Nanobody edits at the surface of Cgi121

The surface this nanobody covers on Cgi121, a subunit of the EKC/KEOPS complex from Schizosaccharomyces pombe, is made of helices, neighbouring loops and a short stretch of strand. It mixes aliphatic and aromatic side chains with polar and charged ones, including lysines and an arginine.

Target sequence: MILPLFPETQVHVFVYENVSNCAAIHEQLISQNPIYDYAFLDAATILYKKQVYSAIIRALEDRRDEQMKTKTIHSEVILSLSPKTEISSAFRQFSMTKKSKNIVVVKIDSKLTEEEEFERLDKLVEGNRVEFSDEELQKLIDFKVLKKNYKLDPSTLENPLASILSSIALRGYS

Starting nanobody (VHH): QVQLVESGGGLVQAGGSLRLSCAASGRTFSDYTMAWFRRAPGKEREFVAAITWSGDSTFYTDSVKGRFTISRDHAKNTVSLQMNSLRPEDTAVYYCAAETYDFGTPSEYDYWGQGTRVTVSA

The structures and effects on binding all come from prediction, so treat them as plausible estimates and not as measurements. Residues are numbered sequentially along each chain, without an antibody numbering scheme.

In the starting model, the binder's CDR3 makes most of the contacts, through Y101 and the stretch from F103 to D110. Binder D31 (CDR1) and W53 (CDR2) meet target R92, while binder F47 (framework) and F59 (CDR2) cover target I30. Each variant is made from the baseline, meaning the best design so far, and is compared with it. Edits are always in the binder.

1. D56->G in CDR2 with T100->S in CDR3 has a large negative predicted effect. In the baseline, D56 only grazes target K98 and T100 only grazes target S88, yet the variant cannot be placed reliably on the target. Glycine might loosen CDR2, but such faint contacts do not explain the result. The starting design remains the baseline.

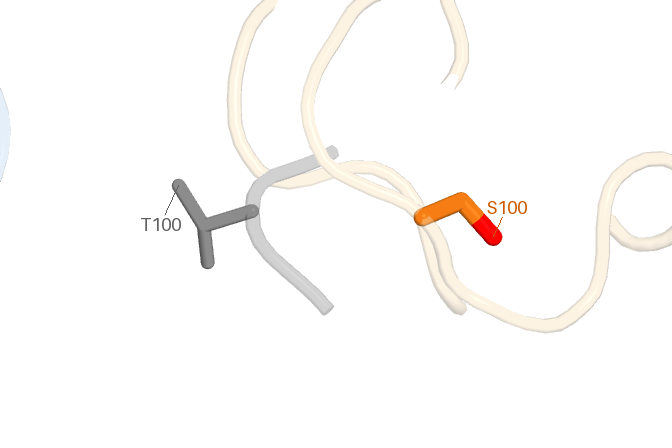
T100->S with the old binder laid onto the new pose, the old side chain in gray and the new in orange; target residues, blue in close-ups, are too distant to be drawn here. Here and below, any dashes link polar atoms that lie close in one sampled model; a bond that most other predictions lack is treated as absent in the text.

2. For T33->L in CDR1 with T100->S, the predicted effect is strongly negative. T33 lies just within reach of target I30, and the variant has no trustworthy binding arrangement to inspect. Leucine may be too bulky for that space, although its effect cannot be separated from the serine's. Neither edit is kept.

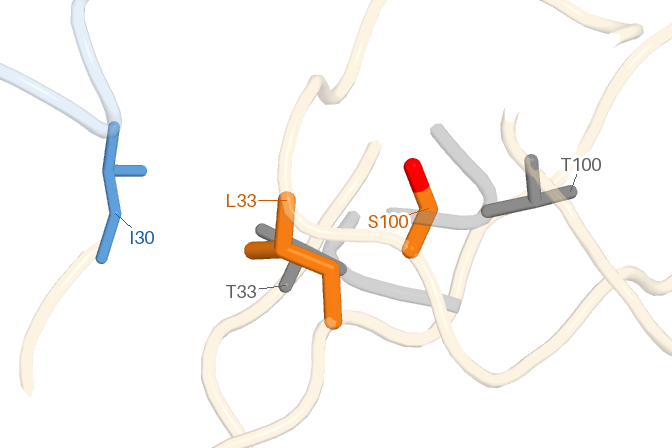
T33->L and T100->S, shown with target I30.

3. W53->T in CDR2 with T100->S gives a slightly negative predicted effect, so the baseline stays. The tryptophan lies against target R92, whereas threonine makes no lasting contact. S100 brushes target S88 just as T100 does. An indole offers a broad face to an arginine, and losing it plausibly accounts for the small cost.

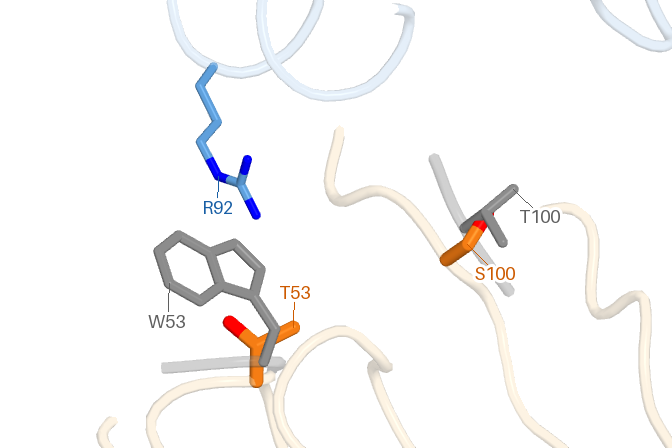
W53->T and T100->S, shown with target R92.

4. Pairing T52->V in CDR2 with T100->S has a large negative predicted effect, and the pair is dropped. T52 has no steady contact with the target, and the variant's placement is uncertain, so contacts offer no explanation. Valine is about the size of threonine but lacks its hydroxyl, which may help shape CDR2. Variant 3 carries S100 at little cost, so serine alone is unlikely to cause these large losses.

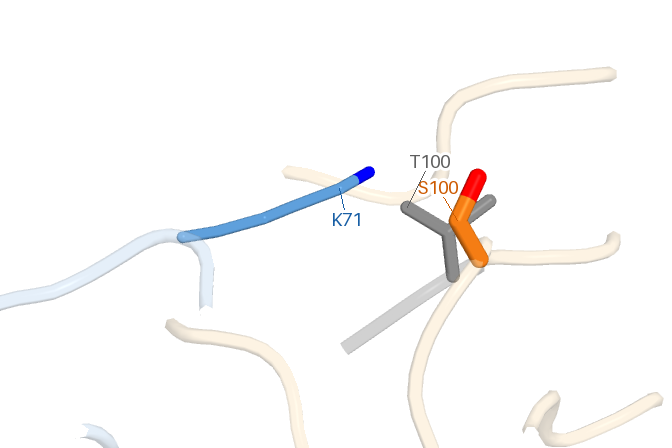
T100->S with the old binder laid onto the new pose, shown with target K71.

5. With G55->D in CDR2, plus T100->S and F103->M in CDR3, the predicted effect is positive. G55 has no regular partner, but D55 forms a salt bridge with target K98. M103 keeps the backbone hydrogen bond to target S95 and rests against target T97, where the phenylalanine leans on target H26. S100 still only skims target S88. The new charge pair is an appealing explanation, though no edit is isolated. All three enter the baseline.

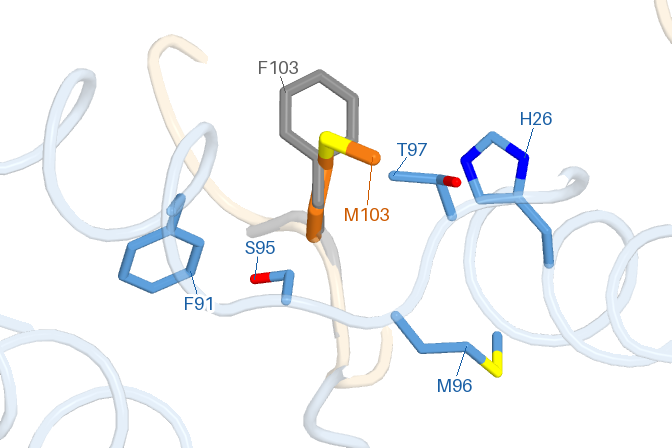
F103->M among target H26, F91, S95, M96 and T97.

6. R27->F in CDR1 joins E99->A, P106->F and S107->T in CDR3, and the predicted effect is strongly positive. Binder position 27 has no persistent target contact before or after, and A99 gives up a marginal one with target I30. At 106, contact shifts from target L29, Y36 and D37 to target Q32, N33 and P34. T107 preserves the serine's hydrogen bonds to target L29 and Q32 and its contact with target I30.

Elsewhere, binder D102 gains a backbone hydrogen bond to target H26 and contact with target I30, and binder T105 reaches target F91. Binder E108 leaves target T72, and binder D110 loses its salt bridge to target K71. This suggests that CDR3 settles into a better fit, but the credit cannot be divided. All four edits are carried forward.

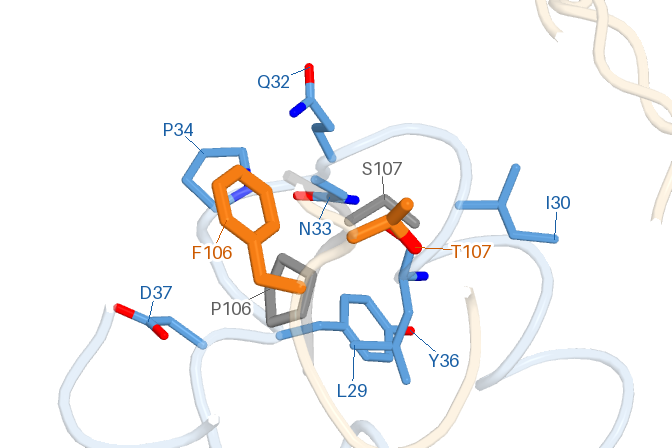
P106->F and S107->T beside target L29, I30, Q32, N33, P34, Y36 and D37.

7. The predicted effect of D31->E with M103->W is negative. D31 forms a salt bridge with target R92, whereas the longer E31 sits near the like charge of target E86. W103 keeps the methionine's contacts with target H26, S95 and T97. Among other shifts, binder D55 loses its salt bridge to target K98. Poorer charge pairing in this arrangement is a likely cause, and the baseline is unchanged.

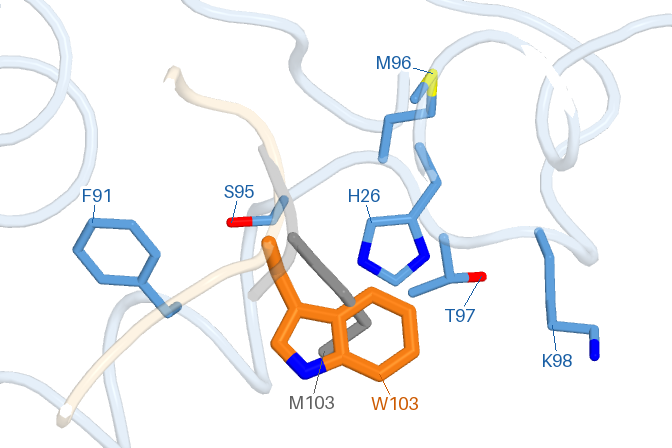
M103->W with target H26, F91, S95, M96, T97 and K98.

8. Y101->F and Y109->H, both in CDR3, together have a large negative predicted effect. In the baseline, Y101 sits against target I87 and F91, while Y109 hydrogen bonds to the backbone of target I30 and lies along target Q32. The variant yields no dependable model of the complex. Histidine may be too short to replace the tyrosine's hydrogen bond, but the hydroxyl lost at 101 could also matter. Both edits are discarded.

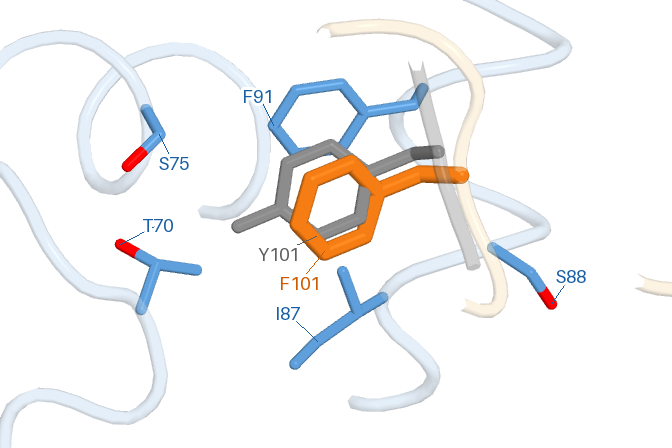
Y101->F with target T70, S75, I87, S88 and F91.

9. Combining D31->E, Y101->W and F106->P gives a positive predicted effect. E31 trades the salt bridge with target R92 for a backbone hydrogen bond to it. W101 stays against target F91 but lacks the tyrosine's contact with target I87. The restored proline meets target L29, Q32, Y36 and D37, while binder T105 loses contact with target I78 and F91.

Proline may stiffen the loop usefully, and an indole may suit the aromatic target F91. Still, E31 also appears in an unfavorable variant and F106 in a favorable one, so the outcome belongs to the combination. It becomes the baseline.

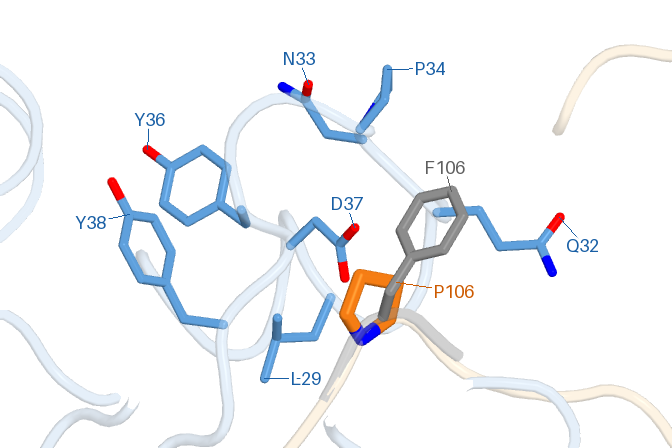
F106->P beside target L29, Q32, N33, P34, Y36, D37 and Y38.

10. W101->Y with M103->W is about neutral in its predicted effect. Y101 regains target I87 alongside F91, and W103 extends the methionine's contacts with target H26 and T97 to target C22, M96 and K98. The salt bridge from binder D110 to target K71 returns, but the hydrogen bonds from binder E31 to target R92 and from binder S57 to target K98 disappear. Gains and losses may cancel, and the baseline stands.

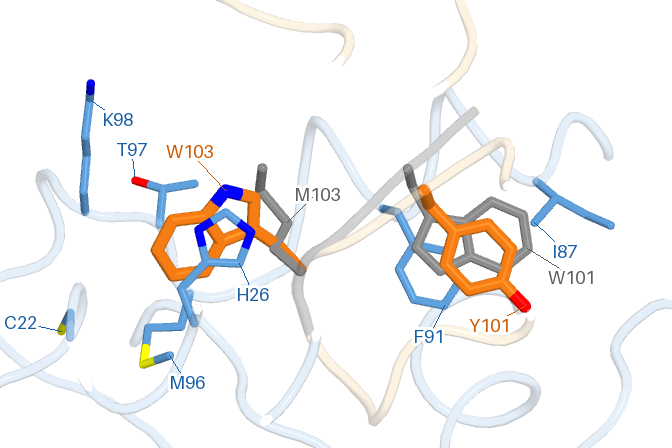
W101->Y and M103->W with target C22, H26, I87, F91, M96, T97 and K98.

11. For S57->D in CDR2 with M103->W, the predicted effect is negligible. S57 hydrogen bonds to target K98, but D57 hardly reaches it, a reminder that a nearby opposite charge does not guarantee a salt bridge. W103 again covers a wider patch and here also hydrogen bonds to target H26. Target R92 gains contact with binder W101 while losing binder E31, W53 and S100. Neither edit is adopted.

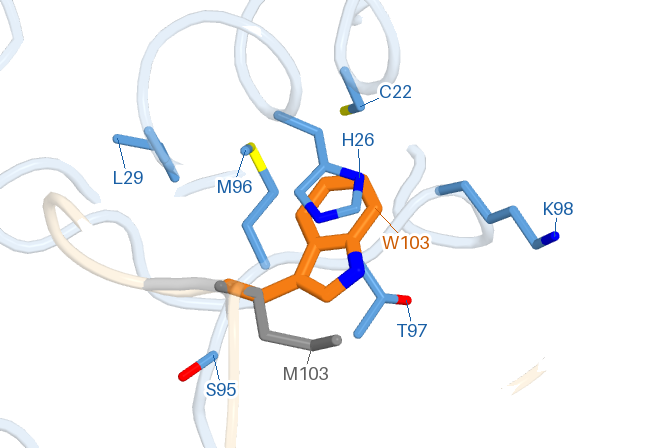
M103->W among target C22, H26, L29, S95, M96, T97 and K98.

12. W53->Y, W101->Y and T107->V have a negative predicted effect and are left behind. Y53 retains target R92 and adds contact with target S88, including a hydrogen bond to its backbone. Y101 touches target S75 as well as F91. V107 gains contact with target I30 but has no hydroxyl for the side-chain hydrogen bond to the backbone of target L29. Binder E31 also loses its bond to target R92 and approaches target E86, as in variant 7. That repulsion may contribute, though no single edit can be blamed.

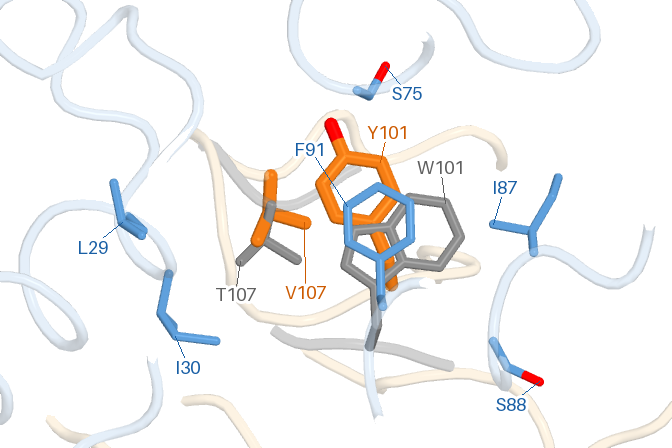
T107->V and W101->Y with target L29, I30, S75, I87, S88 and F91.

13. On its own, T107->V has an essentially neutral predicted effect. The hydroxyl's bond to target L29 goes, the main-chain bonds to target L29 and Q32 stay, and valine nestles against target L29 and I30. The hydroxyl therefore seems dispensable, perhaps because nonpolar contact compensates. This points to the other edits, or their combination with valine, as the trouble in variant 12. The baseline keeps T107.

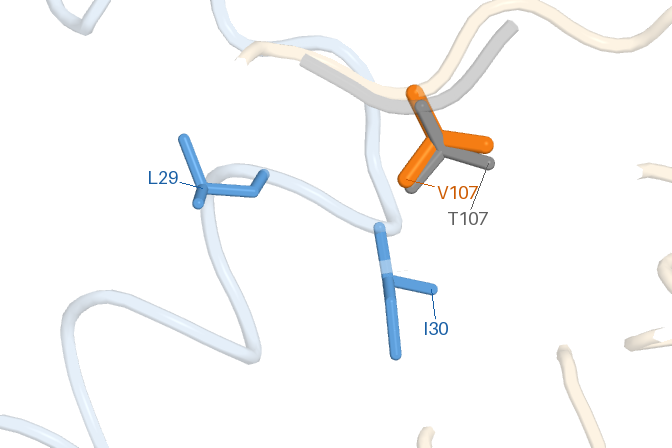
T107->V next to target L29 and I30.

14. M103->W alone has almost no predicted effect. Tryptophan adds target C22, M96 and K98 to the methionine's contacts, while binder E31 and S100 lose their backbone hydrogen bonds to target R92 and binder S57 loses its bond to target K98. The site apparently has room for the larger ring, but fitting it may cost as much as it brings. M103 stays.

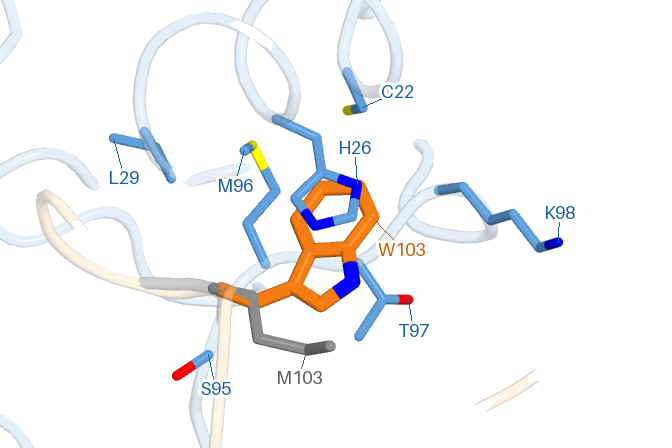
M103->W shown with target C22, H26, L29, S95, M96, T97 and K98.

The best design overall is variant 9, which is predicted to be far better than the start. It carries R27->F, D31->E, G55->D, E99->A, T100->S, Y101->W, F103->M and S107->T, with the original proline back at 106.

Final sequence: QVQLVESGGGLVQAGGSLRLSCAASGFTFSEYTMAWFRRAPGKEREFVAAITWSDDSTFYTDSVKGRFTISRDHAKNTVSLQMNSLRPEDTAVYYCAAASWDMGTPTEYDYWGQGTRVTVSA

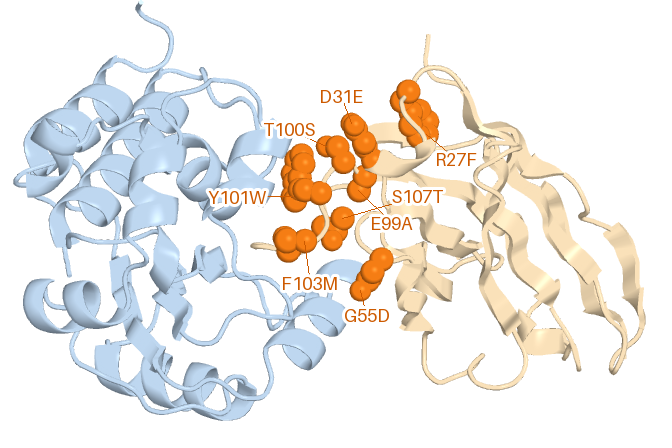
The whole final complex, with the target in pale blue, the binder in pale orange and the side chains that differ from the start as orange spheres.

On this target, the predictions favor an interface carried by binder positions 101 to 109. That means tryptophan or tyrosine at 101 against target F91, D102 beside target H26, and a sizeable nonpolar side chain at 103, where methionine and tryptophan fare about equally. Binder G104 and residue 107 make main-chain hydrogen bonds with target F40 and L29 respectively, and either threonine or valine serves at 107. The best design also has P106 against the target loop around Y36, and Y109 bonded to the backbone of target I30.

Around this loop, the favored designs keep binder F47 and F59 over target I30, binder W53 against target R92, and binder D55 paired with target K98. The predictions argue against bringing an acidic side chain close to target E86. They also suggest caution with T33->L, T52->V, D56->G, Y101->F and Y109->H, although each was tried only alongside another edit. A residue with little target contact is not necessarily safe to change, and a side chain that touches more of the target does not necessarily improve predicted binding.